User: My target is a DUF1798 family protein from Bacilli, and the site is a helical surface. The binder is a nanobody.

Target: MLVWKQTTKLIEECEQCVARFWQMREEDRTPDFYGEVKPHADEIHMLLTEWQQEANQWIHRHQPKYMHTQQIASVSEAMEQFVVQSFYKETSKKRFLDAIHSTSYTLKNVERLLKEATQDAIEETND

Starting nanobody: EVQLVESGGGLVQAGGSLRLSCVASGITFIDHLMAWYRQPPGNERDWVATIYRTKKYYADSVKGRFTVSRDNAKNTLYLQMNSLEPEDTATYYCWDLRNGIWGQGTLVTVSS

Computed backbone of the complex, before any changes:
């Protein structure tokens, strides 16, 4: 399922954001905006745009009880911000890590619901 | 069931040492980004240390005194805490980003 794979990739990006945040501080480095920040931010923006579209279509089709389009939008908005923030040593640690915690928790719940729905559909087909 | 369970907390005198363990069950965390956080009494949860693959990162307040490590064979994350100070008094939590879970915490009390 495409949206499940996209959700997993977004969780991996949350992990990379945290690692990058600490690496930039350890190196005490100012990033090259056009050489590294913008290309990565653009890549993640495309993934978020595609993911949001696929997730919203899935929600409209299946009407899950515990997954809503507002949560999808909130994840996208948060990630657009903290992906860029992860490159800058001046970013507030508390605000950044709080955003990561909240977003990764939501993404993991979405991933679990999508996995369960996929498994239920496979089991019904095999019967 | 997916769980992280911390242990090794307790009362120690200033200057002492403790080793905290975080054992994962129902999951594996090989190469996962794992972290230790602490919550001092009456305060917010603060970041302590992170391990990601072979890289380790520490808060300034614990650098040189604390060491994070993991044993993949035992599915266990460790925090070695040396030269403990009263300001290290807190409930210590482990966190697995990939699985989106926290442990229940282990209390460390450092007396002066």
């Amino acid at each position: 399922m495409l949206v499940w794979k996209q959700t997993t990739k977004l969780i991996e990006e949350c992990e990379q954001c945290v690692a990058r945040f600490w690496q930039m501080r350890e190196e005490d480095r100012t990033p090259d905006f056009y050489g590294e920040v913008k290309p990565h931010a653009d890549e993640i923006h495309m993934l978020l745009t595609e993911w949001q579209q696929e997730a919203n279509q899935w929600i409209h089709r299946h009407q899950p009880k515990y997954m809503h389009t507002q949560q999808i939008a909130s994840v996208s908005e948060a990630m657009e911000q903290f992906v860029v923030q992860s490159f800058y040593k001046e970013t507030s640690k508390k605000r950044f890590l709080d955003a990561i915690h909240s977003t990764s928790y939501t993404l993991k719940n979405v991933e679990r619901l999508l996995k369960e729905a996929t498994q239920d559909a496979i089991e019904e087909t095999n019967d | 069931e997916v769980q992280l369970v911390e242990s090794g907390g307790g009362l120690v005198q200033a200057g002492g040492s403790l080793r905290l363990s975080c054992v994962a069950s129902g999951i594996t965390f090989i190469d996962h980004l794992m972290a230790w956080y602490r919550q001092p009494p009456g305060n917010e949860r603060d970041w302590v240390a992170t391990i990601y693959r072979t890289k380790k990162y520490y808060a300034d307040s614990v650098k040189g005194r604390f060491t994070v490590s993991r044993d993949n064979a035992k599915n266990t994350l460790y925090l070695q805490m040396n030269s403990l100070e009263p300001e290290d008094t807190a409930t210590y939590y482990c966190w697995d980003l990939r699985n989106g879970i926290w442990g229940q915490g282990t209390l460390v009390t450092v007396s002066s």

How do they fit together?

Advisor: Every structure and outcome here comes from computer prediction, with nothing measured in a lab. Numbering is sequential along each chain, not by an antibody scheme.

The binder's L33 and L97 lie against the target's E15 and V18, while its R98 forms a salt bridge with that glutamate. Binder W47, T50 and Y57 gather around target W22. Binder Y37, W95 and W102 meet target H101, and binder E44 pairs with target K94.

User: What does R53→D in CDR2 do?

Advisor: Computed binding goes down. The arginine only grazes target Q16, and aspartate finds no lasting partner. Binder R98 also loses its contact with target E12. An added negative charge may be unwelcome near this acidic stretch, though the contacts alone do not establish that.

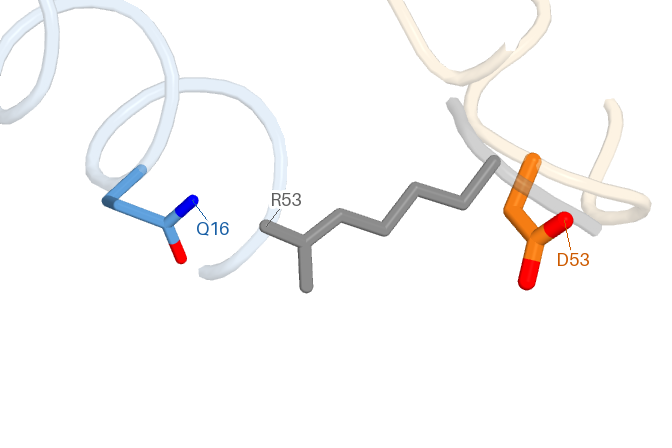
R53→D beside target Q16, with the old side chain gray, the new one orange and target residues blue. Dashes in these pictures mark polar contacts in a single prediction; the text goes by what most predictions agree on, which may be fewer bonds.

User: And R98→L in CDR3?

Advisor: It is predicted to impair binding greatly. Arginine rests against target E12 and E15 and pairs its charge with E15, whereas the leucine variant has no reliable placement. A purely hydrocarbon side chain probably suits these carboxylates poorly.

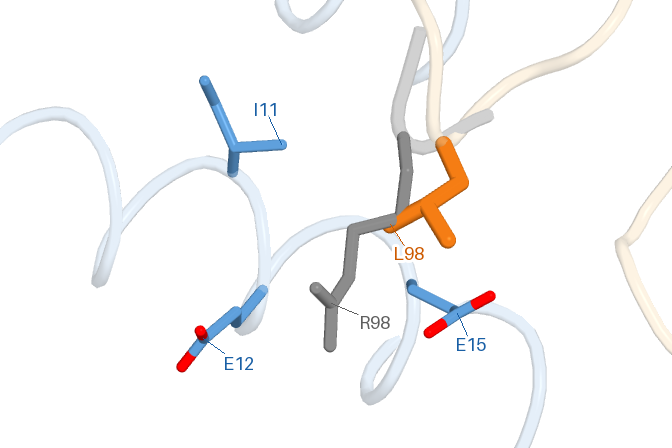
R98→L with target I11, E12 and E15.

User: What about Y57→H in CDR2?

Advisor: Computed binding falls. Tyrosine lies against target W22 and E26, and with histidine the docking becomes uncertain. The smaller, more polar ring may cover that surface less well.

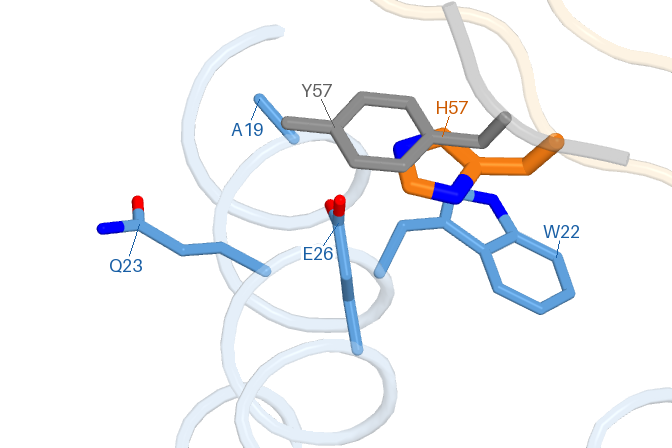
Y57→H with target A19, W22, Q23 and E26.

User: How does L33→M in CDR1 fare?

Advisor: Computed binding drops sharply. Leucine nestles among target E15, V18 and A19, and its backbone hydrogen-bonds to E15. The methionine variant gives no trustworthy arrangement, so a preference for leucine's compact, branched shape is only an inference.

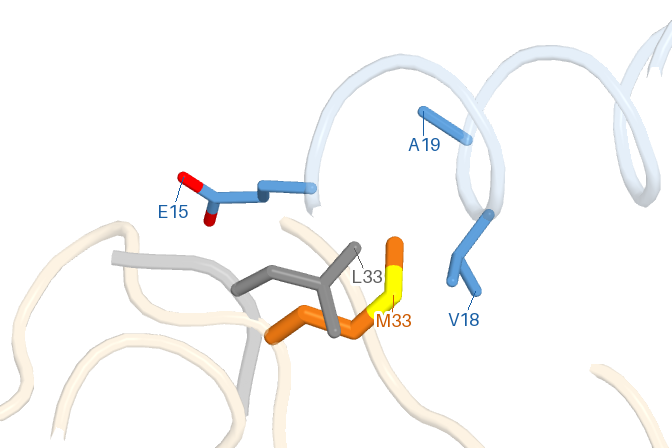
L33→M with target E15, V18 and A19.

User: What happens with Y57→D?

Advisor: Computed binding goes down a long way. The ring that meets target W22 and E26 is gone, and the complex cannot be placed with confidence. Aspartate offers the tryptophan little surface and may repel the glutamate.

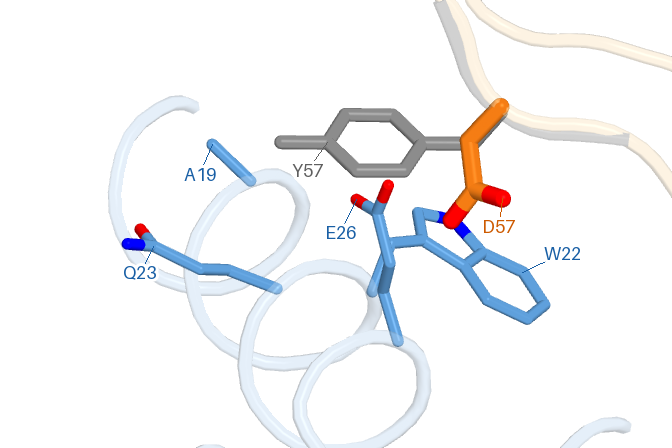
Y57→D laid onto the earlier design's pose, with target A19, W22, Q23 and E26.

User: And R53→K/K55→L, both in CDR2?

Advisor: The pair is predicted to impair binding. Position 53 loses its faint touch on target Q16, and leucine cannot replace the hydrogen bond from binder K55 to target Q23. Neither new residue holds a steady contact, and binder Y57 comes away from target E26. The two mutations' effects cannot be separated.

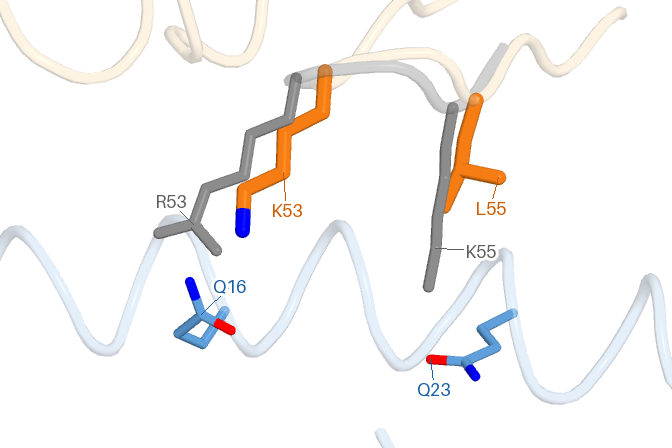
R53→K/K55→L with target Q16 and Q23.

User: What does Y57→W do?

Advisor: Computed binding goes up greatly, and this variant replaces the start as the best design so far. Tryptophan keeps the contacts with target W22 and E26, extends to A19 and Q23, and hydrogen-bonds to E26. Elsewhere, binder L97 reaches target I100, and binder N99 hydrogen-bonds to target K108. Taken with histidine and aspartate, this suggests that the patch rewards a broad aromatic surface that can also donate a hydrogen bond.

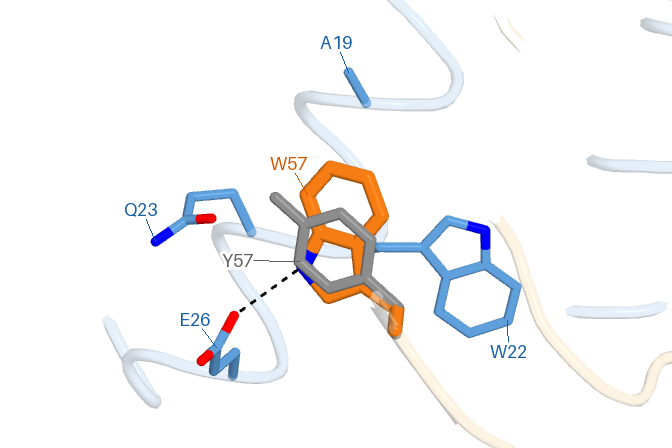
Y57→W with target A19, W22, Q23 and E26.

User: On that design, what about L33→F?

Advisor: It is predicted to impair binding severely. Leucine's fit against target E15, V18 and A19 gives way to an unreliable docking. The rigid ring may be too bulky to sit so close to the helix.

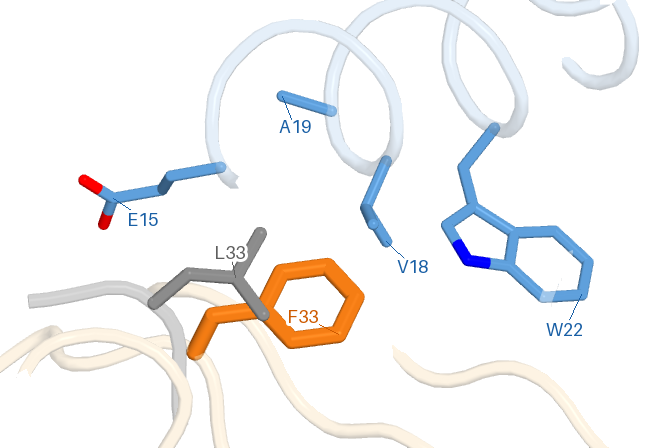
L33→F with target E15, V18, A19 and W22.

User: And R98→G?

Advisor: Computed binding falls steeply. In the best design so far, arginine touches target I11 and forms salt bridges with E12 and E15. Glycine makes only a backbone hydrogen bond to target K108, while binder N99 loses its own bond to that lysine. As with leucine here, the likely cost is leaving the acidic patch without this polar partner.

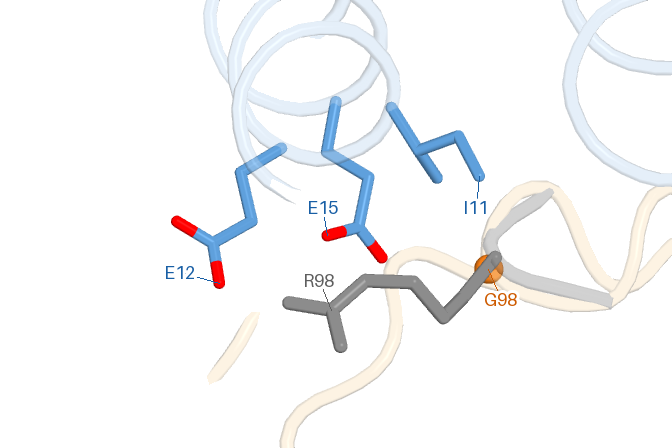
R98→G with target I11, E12 and E15.

User: How does K55→E/W57→Y compare?

Advisor: Computed binding goes down. Glutamate gives up lysine's hydrogen bond to target Q23 and merely brushes A19. Tyrosine still meets target W22, Q23 and E26, but lacks tryptophan's contact with A19 and its bond to E26. Undoing Y57→W plausibly contributes, while the effect of the charge reversal alone is unknown.

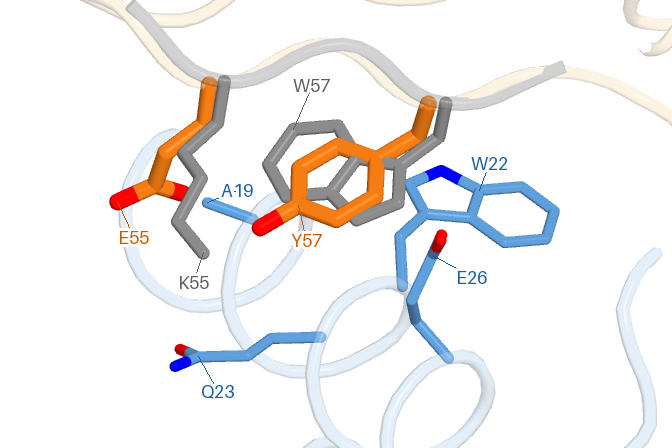
K55→E/W57→Y with target A19, W22, Q23 and E26.

User: What about G100→A in CDR3?

Advisor: It is predicted to improve binding, so it joins W57 in the best design so far. Glycine hardly reaches target Y105, whereas alanine rests against target K108. The methyl group probably adds a little packing, and it may also restrain the loop.

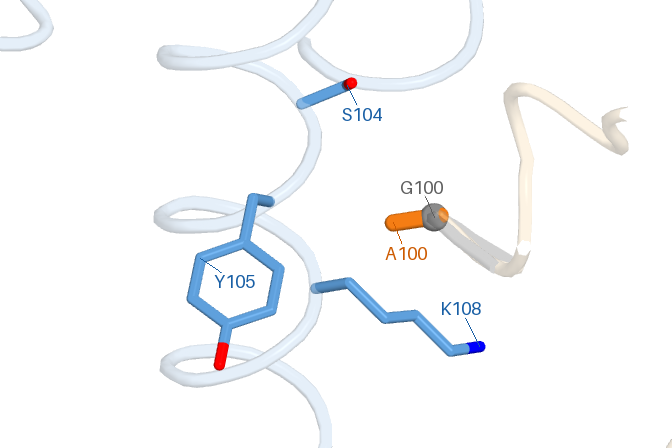
G100→A with target S104, Y105 and K108.

User: What does R98→H do?

Advisor: Computed binding stays about level, and arginine is retained. Histidine keeps the contacts with target I11 and E15, replacing the salt bridge to E15 with a hydrogen bond. Set beside leucine and glycine, this suggests that a polar bond to that glutamate matters more than a full positive charge.

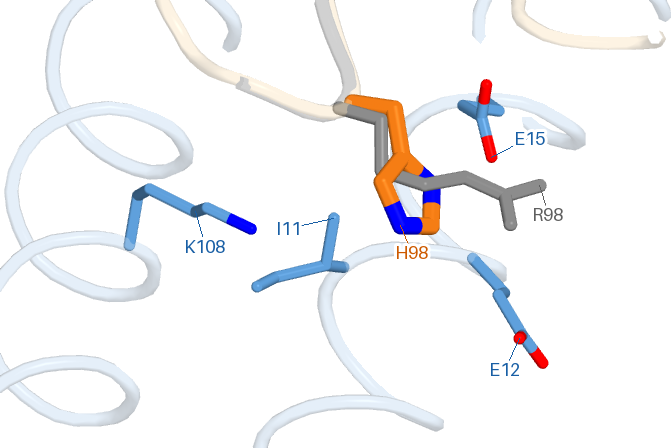
R98→H with target I11, E12, E15 and K108.

User: And H32→K in CDR1?

Advisor: Predicted binding is essentially unchanged, so the mutation is not carried forward. Both residues only skim target E15, and lysine gains no salt bridge. Binder W57 loses a hydrogen bond to target Q23, and binder L97 loses contact with target I100 and S104, at no evident cost.

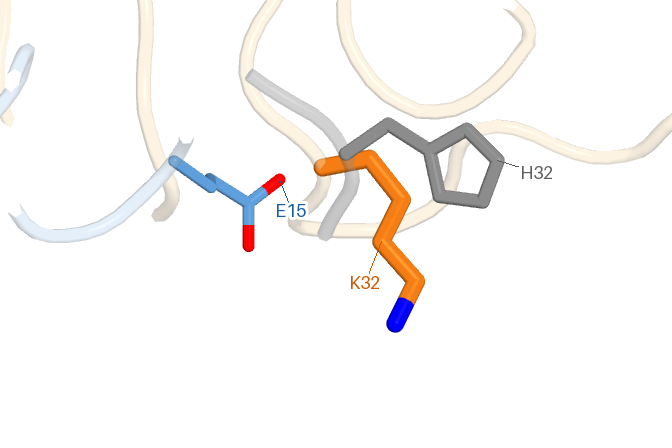
H32→K with target E15.

User: What about T50→D/L97→Y, in CDR2 and CDR3?

Advisor: Together they are predicted to impair binding. Aspartate keeps threonine's contact with target W22 and adds a hydrogen bond to it. Tyrosine keeps target V18 and I100 and bonds to H101, but gives up leucine's contacts with C14, E15 and S104.

Binder W95 also gains a bond to target H101, and binder A100 meets target S104. However, binder Y52 leaves target E15, and binder W57 leaves target Q23. The lost packing may outweigh the new hydrogen bonds, but neither mutation can be singled out.

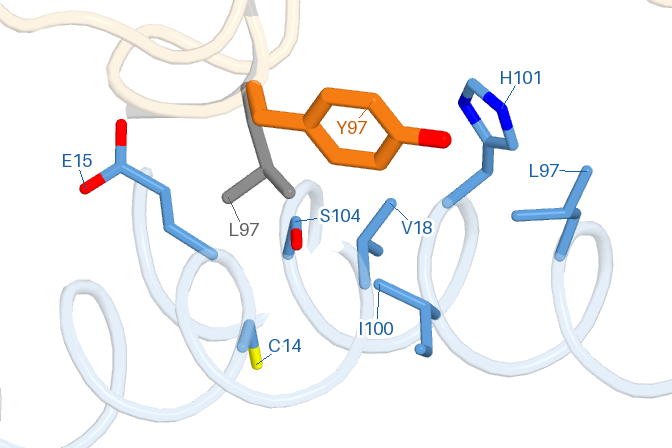
Binder L97→Y with target C14, E15, V18, I100, H101, S104 and the target's own L97.

User: And K56→I/W95→N, also in CDR2 and CDR3?

Advisor: Computed binding goes up, and both enter the best design so far. Their own contacts do not explain it: isoleucine loses lysine's faint touch on target E26, and asparagine only grazes target H101, where tryptophan packs.

Their neighbours shift, however. Binder K55 gains a hydrogen bond to target Q23 and a salt bridge with E26. Binder L97 picks up target H101 while losing its packing against C14 and S104, and binder R98 leaves target I11. The benefit may come from this resettling, through either mutation or both.

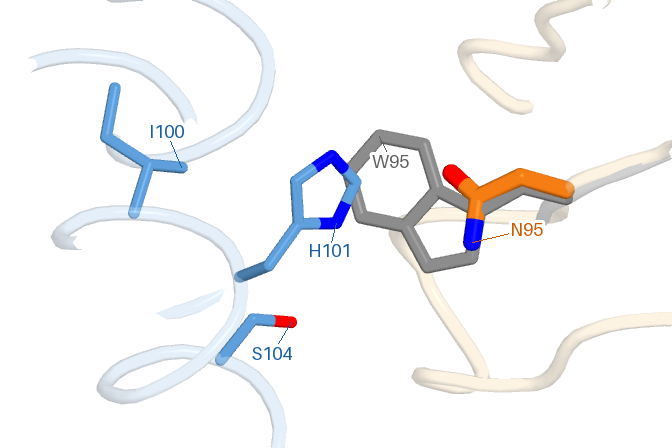
W95→N with target I100, H101 and S104.

User: How does L33→M/A100→N fare?

Advisor: Computed binding declines. Methionine keeps leucine's contacts with target E15, V18 and A19, including the backbone bond, so it can fit here. Asparagine keeps target Y105 but trades K108 for S104. Packing is also lost between binder T50, W57 and L97 and target W22, Q23 and V18, respectively. Either mutation could be loosening the surrounding fit, although methionine also fares poorly alone in the starting design.

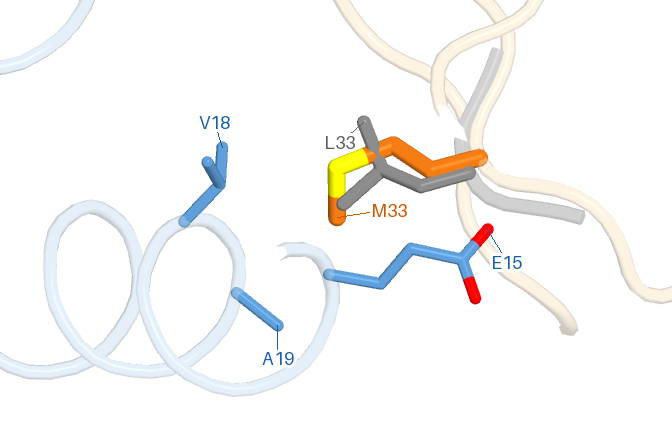
L33→M with target E15, V18 and A19.

User: What happens with W57→Q/A100→Q?

Advisor: Computed binding goes down sharply. Binder Q57 still touches target W22 and bonds to E26, but loses A19 and Q23. Binder Q100 keeps target Y105 and exchanges K108 for hydrogen bonds to H101, while binder Y52 loses target E15. Removing the broad ring is a likely cause, given the other variants at 57, but this pair does not isolate it.

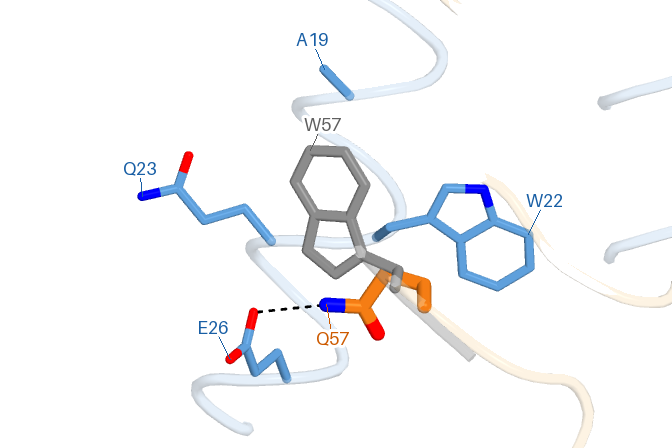
W57→Q with target A19, W22, Q23 and E26.

User: Which design comes out best overall?

Advisor: It is the one carrying K56→I/Y57→W/W95→N/G100→A. Its computed binding is far above the start's, and its interface is predicted with confidence.

Final nanobody: EVQLVESGGGLVQAGGSLRLSCVASGITFIDHLMAWYRQPPGNERDWVATIYRTKIWYADSVKGRFTVSRDNAKNTLYLQMNSLEPEDTATYYCNDLRNAIWGQGTLVTVSS

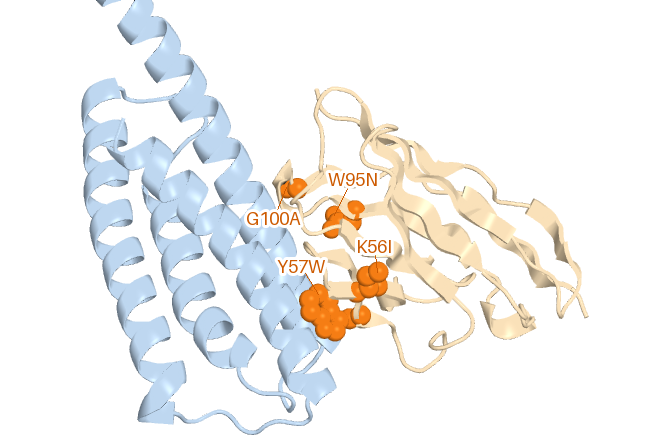
The whole final complex, with the target pale blue, the binder pale orange and side chains that differ from the start as orange spheres.

User: So what does this target want from a binder?

Advisor: The predictions favor tryptophan at binder position 57, spread over target A19, W22, Q23 and E26. They favor leucine at 33 against target E15, V18 and A19, and a polar partner for that glutamate at 98, either arginine or histidine. At 100, near target Y105 and K108, alanine is preferred to glycine.

With less certainty, because the evidence comes from paired mutations, they favor lysine at 55 for target Q23 and E26, leucine at 97 spanning target V18 and I100, and binder I56 together with N95. The framework contacts remain untested: binder Y37 and W102 on target H101, binder E44 on target K94, and binder W47 on target W22.

The predictions argue against smaller side chains at 57, methionine or phenylalanine at 33, leucine or glycine at 98, and aspartate at 53. They also suggest caution about gaining hydrogen bonds at the expense of packing along the target helix that carries E15 and W22.